Engineer: The target is the DNA repair protein RadC from Flavobacteriaceae, possibly just one domain of it: MFYQNWDIDQLYLQESFKVMLLNNANRVKGIFEVSKGGITGTLVDVRIIFGVALKSMTTAMILAHNHPSGTLKPSMPDRTLTVKIQKAAEFLDIKLLDHLIISPYSEYFSFADEGIL

The starting nanobody, numbered sequentially along its chain, is: EVQLVESGGGLVQAGGSLGLSCSASGLRSGILIMGWYRQAPGKQREFVARIILDSTIAYADTVKGRFTISRDNAKNTVYLQMNSLKPEDTAVYYCSSIDFDFNEYWGQGTLVTVSS

Predicted starting complex, target first:
Amino acid sequence: MFYQNWDIDQLYLQESFKVMLLNNANRVKGIFEVSKGGITGTLVDVRIIFGVALKSMTTAMILAHNHPSGTLKPSMPDRTLTVKIQKAAEFLDIKLLDHLIISPYSEYFSFADEGIL
Amino acid sequence: EVQLVESGGGLVQAGGSLGLSCSASGLRSGILIMGWYRQAPGKQREFVARIILDSTIAYADTVKGRFTISRDNAKNTVYLQMNSLKPEDTAVYYCSSIDFDFNEYWGQGTLVTVSS
């Protein structure tokens, strides 16, 4: 059982979208990459995110993804995904603390800092 | 090599105040999260406060209203202002940080002793 879950997590470790998982002590318990897939515009699979989160005894999470172009403004799909994850987290008593968009040069956009989370 | 250095610990009377600071050096990327944890003798390390970037702050229930976390991004420094101190606040206080690559770093700790 554990090996199957860890293998599934390993299969989905890719560049583009990362989830940081935190426990009740606000300690980092895990970081995994979630691919948007090889299909243009494909949504991140929320079920995989929360499957990993629940098995890790996660109580809070931070989302991060990069725009290779360096554009920091969230797209409409970014906003829609964030709302979907936030709602799912609320039902599971998990706090979505932020969603970050990161450039290659350590520039960022924070949903929380901008008041849209 | 990343280093976190806490300062400001010491002996203080109950009801008093003390300010802690933690300076980070050697970072390759910016700091995403800075926080404070504490460990009293014979106890597990516990969360005290954290700040994510400039805006998202959380406190342990036991310190809300008495402690204030802040950060100075230009100096890569986090502060913990501790007011209305109680003997139960006696602990070694540890600074932590998480960078934008999600690497976690810890300081060596600074002792705070609150006498009755």

Analyst: The structures are computed rather than measured, and so is every verdict on binding drawn from their interfaces.

Engineer: What's the likely effect of Leu32Trp in the binder's CDR1?

Analyst: Likely a loss in binding. Leu32 rests against Leu100 on a target strand, pairing two greasy side chains. With tryptophan, no reliable bound arrangement emerges. The double ring may be too bulky for this spot.

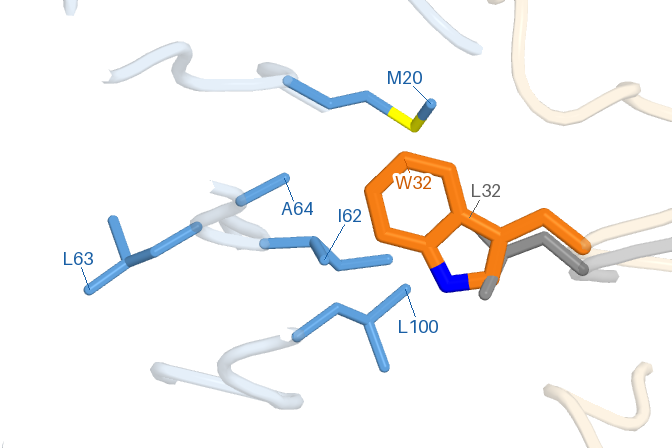
Leu32Trp near target Met20, Ile62, Leu63, Ala64 and Leu100, with the old side chain gray, the new one orange and the target's residues blue. These views use one predicted model apiece and draw its polar contacts as dashes; the discussion ignores those that don't recur across predictions.

Engineer: Does Leu53Phe in CDR2 reduce the binder's affinity for the target?

Analyst: Yes, predicted affinity decreases. Leu53 lies against the ring of target Tyr108. Phenylalanine is also hydrophobic, but the model cannot place this candidate with confidence. A flat, rigid ring perhaps fits less well than leucine's branched tip.

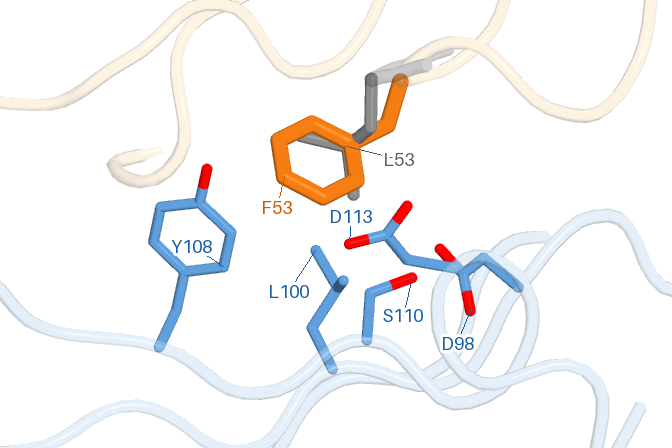
Leu53Phe with target Asp98, Leu100, Tyr108, Ser110 and Asp113.

Engineer: How would Thr56Ile, also in CDR2, change engagement with the target?

Analyst: It weakens predicted engagement. Thr56 only grazes target Leu97 and Ala112. Isoleucine trades its hydroxyl for more hydrocarbon, and the complex becomes too uncertain to read, so the contacts offer no explanation.

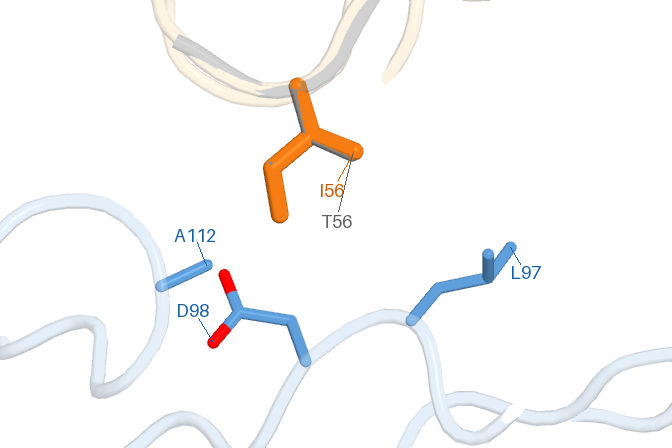
Thr56Ile, laid onto the earlier design's pose, beside target Leu97, Asp98 and Ala112.

Engineer: Describe how the CDR1 candidate Gly30Arg binds compared with the starting design.

Analyst: It is predicted to bind more tightly. Gly30 has no side chain and no lasting contact. Arginine reaches across to hydrogen-bond with the backbone of target Ser106 and lean on Tyr108. A long side chain with a hydrogen-donating tip plausibly suits an aromatic ring beside accessible backbone. This becomes the working design.

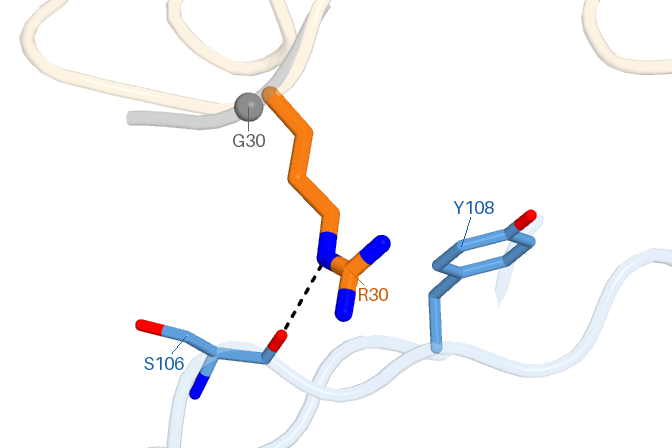
Gly30Arg with target Ser106 and Tyr108.

Engineer: Should Asp101Glu in CDR3 be considered a downgrade from the working design?

Analyst: No, the predictions make it a lateral move. Asp101 brushes the target loop of Gln4, Asn5 and Trp6, while the longer glutamate finds no regular partner. Elsewhere, binder Phe47 gains contact with target Ala25, and binder Arg30 loses its bond to Ser106. Those changes may offset each other. Aspartate stays.

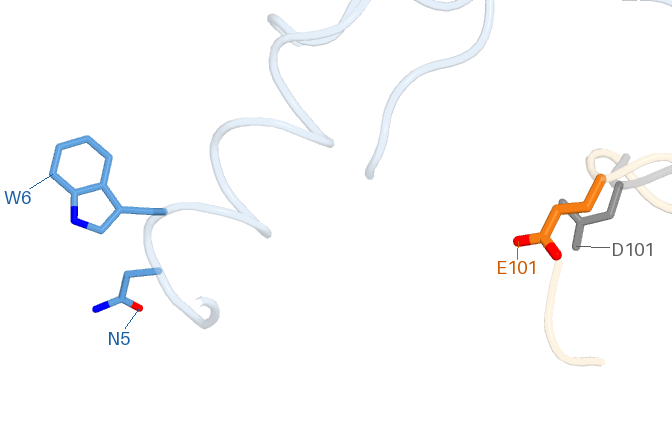
Asp101Glu beside target Asn5 and Trp6.

Engineer: What's the likely effect of Leu53Val?

Analyst: Likely a large loss in binding. In the working design, Leu53 sits against both Tyr108 and Asp113 of the target. Valine is shorter and branches nearer the backbone, and it yields no trustworthy complex. Since phenylalanine also fares worse, this position seems to need leucine's reach and shape, beyond mere hydrophobicity.

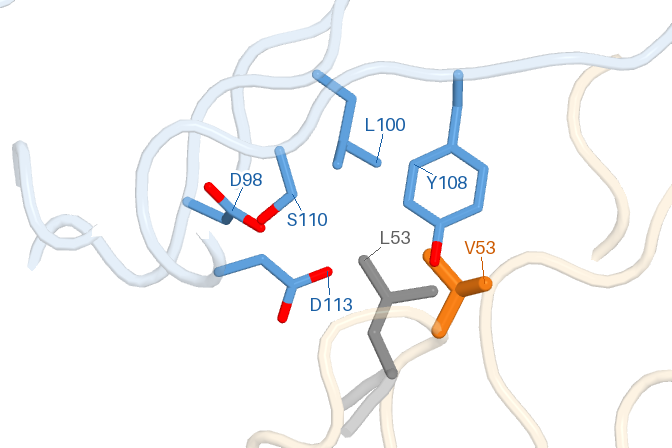
Leu53Val with target Asp98, Leu100, Tyr108, Ser110 and Asp113.

Engineer: Does Asp54Lys in CDR2 reduce affinity?

Analyst: No, predicted affinity increases. Binder Asp54 puts a negative charge near Asp113, on a target helix. Lys54 nestles against that aspartate, and its backbone hydrogen-bonds to it. No salt bridge appears, so the benefit probably comes from ending the repulsion and letting the loop settle. The working design now carries Arg30 and Lys54.

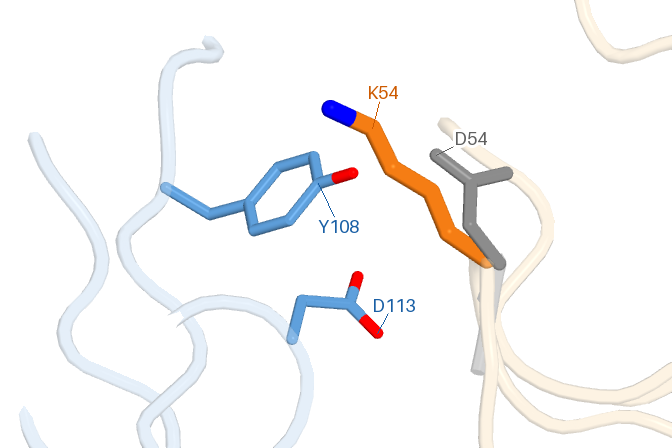
Asp54Lys with target Tyr108 and Asp113.

Engineer: How would Arg50Asn in CDR2 change engagement?

Analyst: It weakens engagement in the model. Arg50 hydrogen-bonds to target Asn26 and lies along Leu97, touching two loop segments. Asparagine still bonds to Asn26, through that residue's backbone, but gives up Leu97. Arginine's long hydrocarbon stem therefore seems to matter along with its polar end.

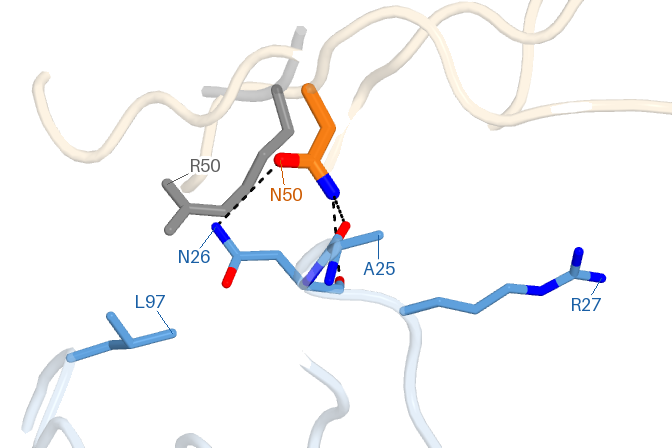
Arg50Asn with target Ala25, Asn26, Arg27 and Leu97.

Engineer: Describe how Thr56Ile binds when made on the present working design.

Analyst: It is predicted to bind far more weakly. Where threonine skims target Leu97 and Ala112, isoleucine presses on Asp98, a charged partner ill suited to hydrocarbon. Binder Ile98 gains contact with target Met20, but binder Lys54 and Ser55 lose their hydrogen bonds to Asp113. The swap appears to unseat the neighboring stretch of CDR2.

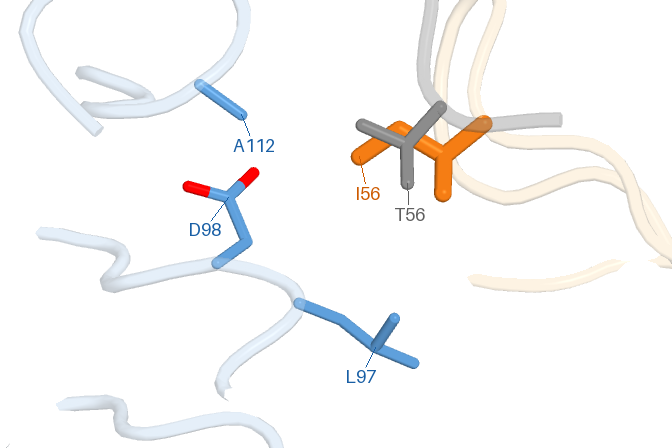
Thr56Ile with target Leu97, Asp98 and Ala112.

Engineer: Should Thr56Leu be considered a downgrade?

Analyst: Yes, a large predicted downgrade. Leucine makes only glancing contact with target Leu97, Asp98 and Ala112, and the same bonds from binder Lys54 and Ser55 to Asp113 disappear. Two differently branched hydrophobes share this result, suggesting that threonine's small size or polarity helps keep the loop in place.

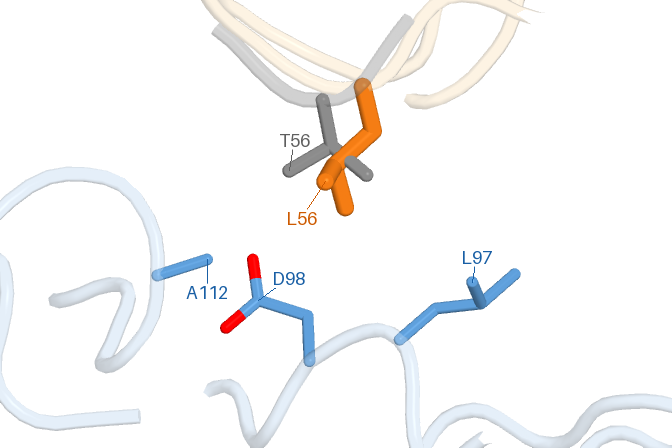
Thr56Leu with target Leu97, Asp98 and Ala112.

Engineer: What's the likely effect of Asp101Gly?

Analyst: Likely no real change in binding. In this working design, the backbone of Asp101 hydrogen-bonds to target Asn5. Glycine instead pairs backbone to backbone with Trp6. Neither bond needs a binder side chain, which may be why removing it matters so little. The swap is not carried forward.

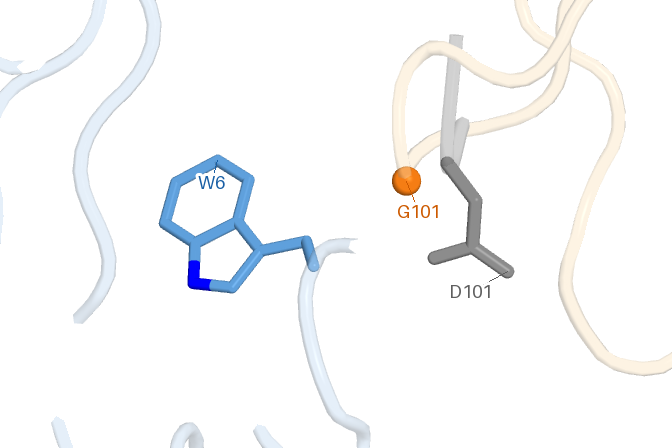
Asp101Gly beside target Trp6.

Engineer: Does Phe100Val in CDR3 reduce affinity?

Analyst: Yes, predicted affinity falls. Binder Phe100 sets its ring against Ile102 and Tyr108 on the target's strands, while its backbone bonds to Trp6. Valine retains only a faint touch on Ile102. Binder Leu53 gains contact with Asp113, but Ser55 loses its backbone bond there. Valine looks too small to cover this hydrophobic patch.

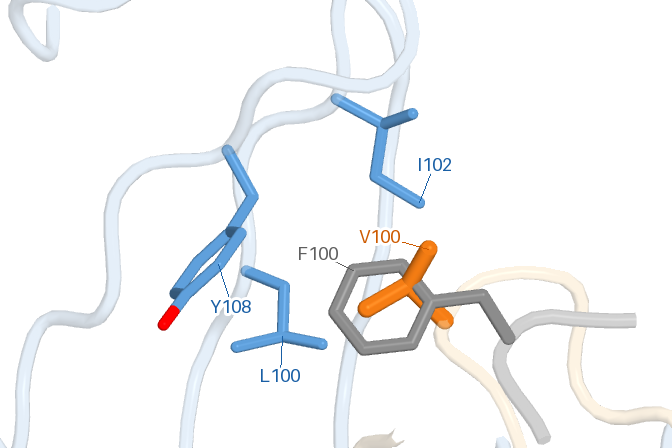
Phe100Val with target Leu100, Ile102 and Tyr108.

Engineer: How would Asp101His change engagement?

Analyst: It leaves predicted engagement about the same. Histidine exchanges the backbone bond to target Asn5 for contact with Trp6. Binder Phe102 also picks up target Trp6 and Lys18, and binder Asn103 bonds to Asn5. These additions bring no clear gain, a reminder that more contact need not mean a better interface. Asp101 remains.

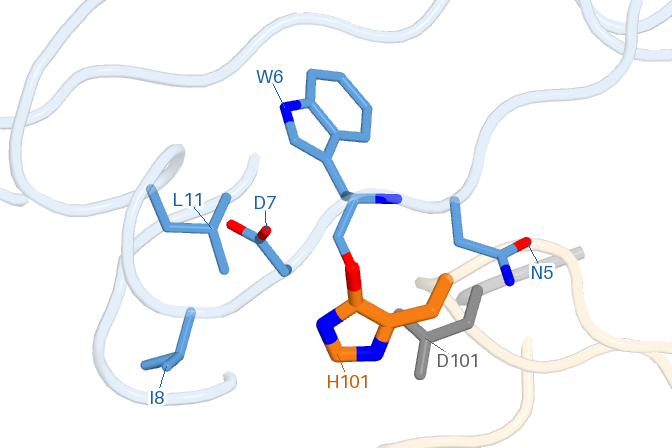
Asp101His with target Asn5, Trp6, Asp7, Ile8 and Leu11.

Engineer: Describe how the Phe100Ile candidate binds compared with the working design.

Analyst: It is expected to bind more weakly. Isoleucine keeps the contact with target Ile102, but loses Tyr108 and the backbone bond to Trp6. Together with valine, this suggests that phenylalanine's broad ring spans the two strand residues in a way these branched side chains cannot.

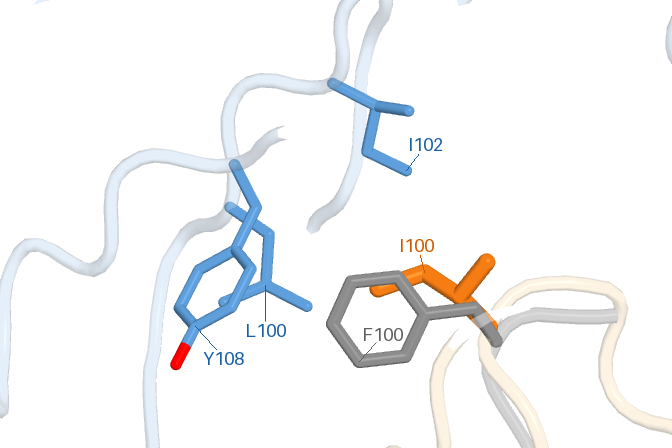
Phe100Ile with target Leu100, Ile102 and Tyr108.

Engineer: Should Ile52Pro in CDR2 be considered a downgrade?

Analyst: Yes, a large downgrade by prediction. Ile52 makes hydrophobic contact with target Leu97, and with proline the model finds no convincing way to dock. Proline restricts the backbone and lacks an amide hydrogen, so it may distort CDR2 as well as removing that contact.

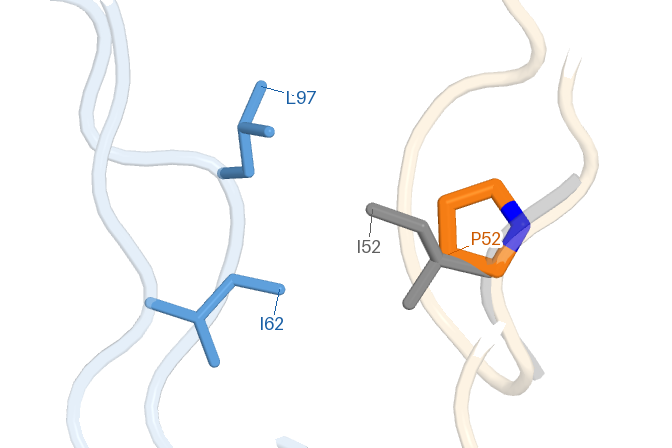
Ile52Pro, laid onto the earlier design's pose, beside target Ile62 and Leu97.

Engineer: What's the likely effect of Phe102Tyr in CDR3?

Analyst: Likely a gain in binding. Phe102 touches target Asn5, Met20 and Ile31. Tyrosine keeps an aromatic ring on the hydrophobic strand residues Met20 and Ile31, while dropping Asn5. Its hydroxyl shows no new hydrogen bond, so the contacts don't explain the gain. Tyr102 joins the working design.

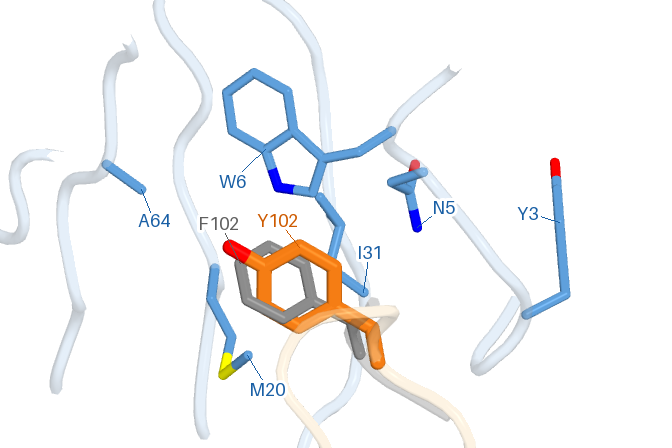
Phe102Tyr with target Tyr3, Asn5, Trp6, Met20, Ile31 and Ala64.

Engineer: Does Asp101Leu reduce affinity?

Analyst: Yes, predicted affinity decreases. Aspartate here only skirts target Gln4, Asn5 and Trp6. Leucine lies against Trp6 and bonds with it backbone to backbone, and binder Asn103 gains a bond to Asn5. However, binder Arg50 no longer nestles against target Asn26. That distant loss might contribute, but the contacts give no clear cause. Aspartate stays.

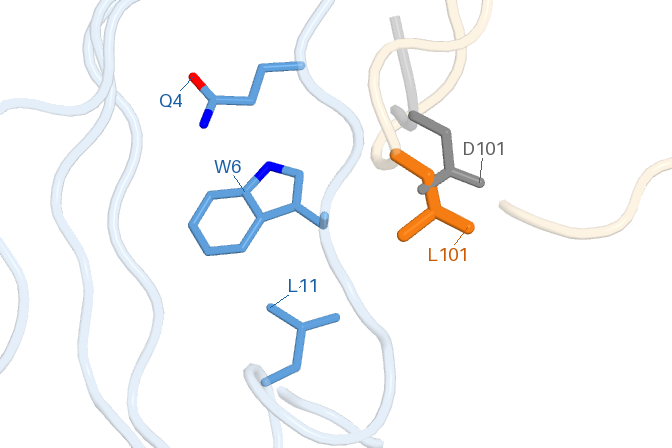
Asp101Leu with target Gln4, Trp6 and Leu11.

Engineer: Which design comes out best overall?

Analyst: The one combining Gly30Arg, Asp54Lys and Phe102Tyr. It is predicted to bind far better than the start, though confidence in its modelled interface is only moderate. Its sequence is: EVQLVESGGGLVQAGGSLGLSCSASGLRSRILIMGWYRQAPGKQREFVARIILKSTIAYADTVKGRFTISRDNAKNTVYLQMNSLKPEDTAVYYCSSIDFDYNEYWGQGTLVTVSS

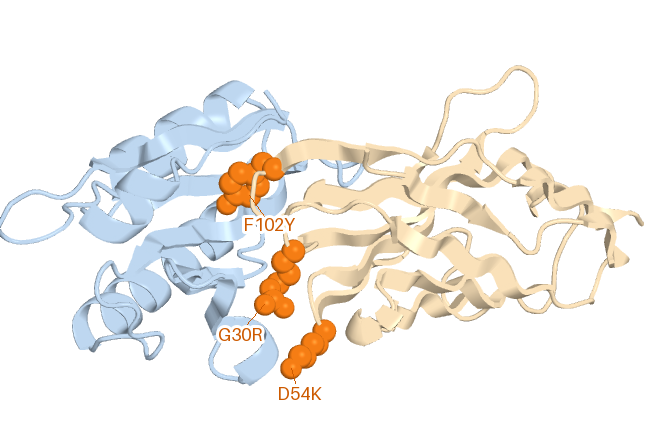
The whole final complex, with the target pale blue, the binder pale orange and side chains that differ from the start as orange spheres.

Engineer: What does this target want from a binder?

Analyst: The predictions favor closely fitted hydrophobic contact on its strands. That means leucine at binder position 32 against target Leu100, leucine at 53 against Tyr108, and isoleucine at 52 against Ile62 and the nearby loop's Leu97. In CDR3, they favor phenylalanine at 100 across target Ile102 and Tyr108, and tyrosine at 102 over Met20 and Ile31.

Around that core, they favor long, positive side chains: Arg30 at target Ser106 and Tyr108, Arg50 at Asn26, and Lys54 beside Asp113, which binder Ser55 also hydrogen-bonds. Binder Tyr37, Phe47, Ile98, Glu104 and Trp106 hold the target loop from Ala25 to Val28, including a salt bridge from Glu104 to Arg27, though no swap tests them.

The predictions argue against a negative charge facing Asp113, larger hydrophobes at binder position 56, proline at 52, tryptophan at 32, resizing Leu53, and shortening Arg50 or Phe100. Position 101 accepts glutamate, glycine or histidine without predicted gain, but fares worse with leucine.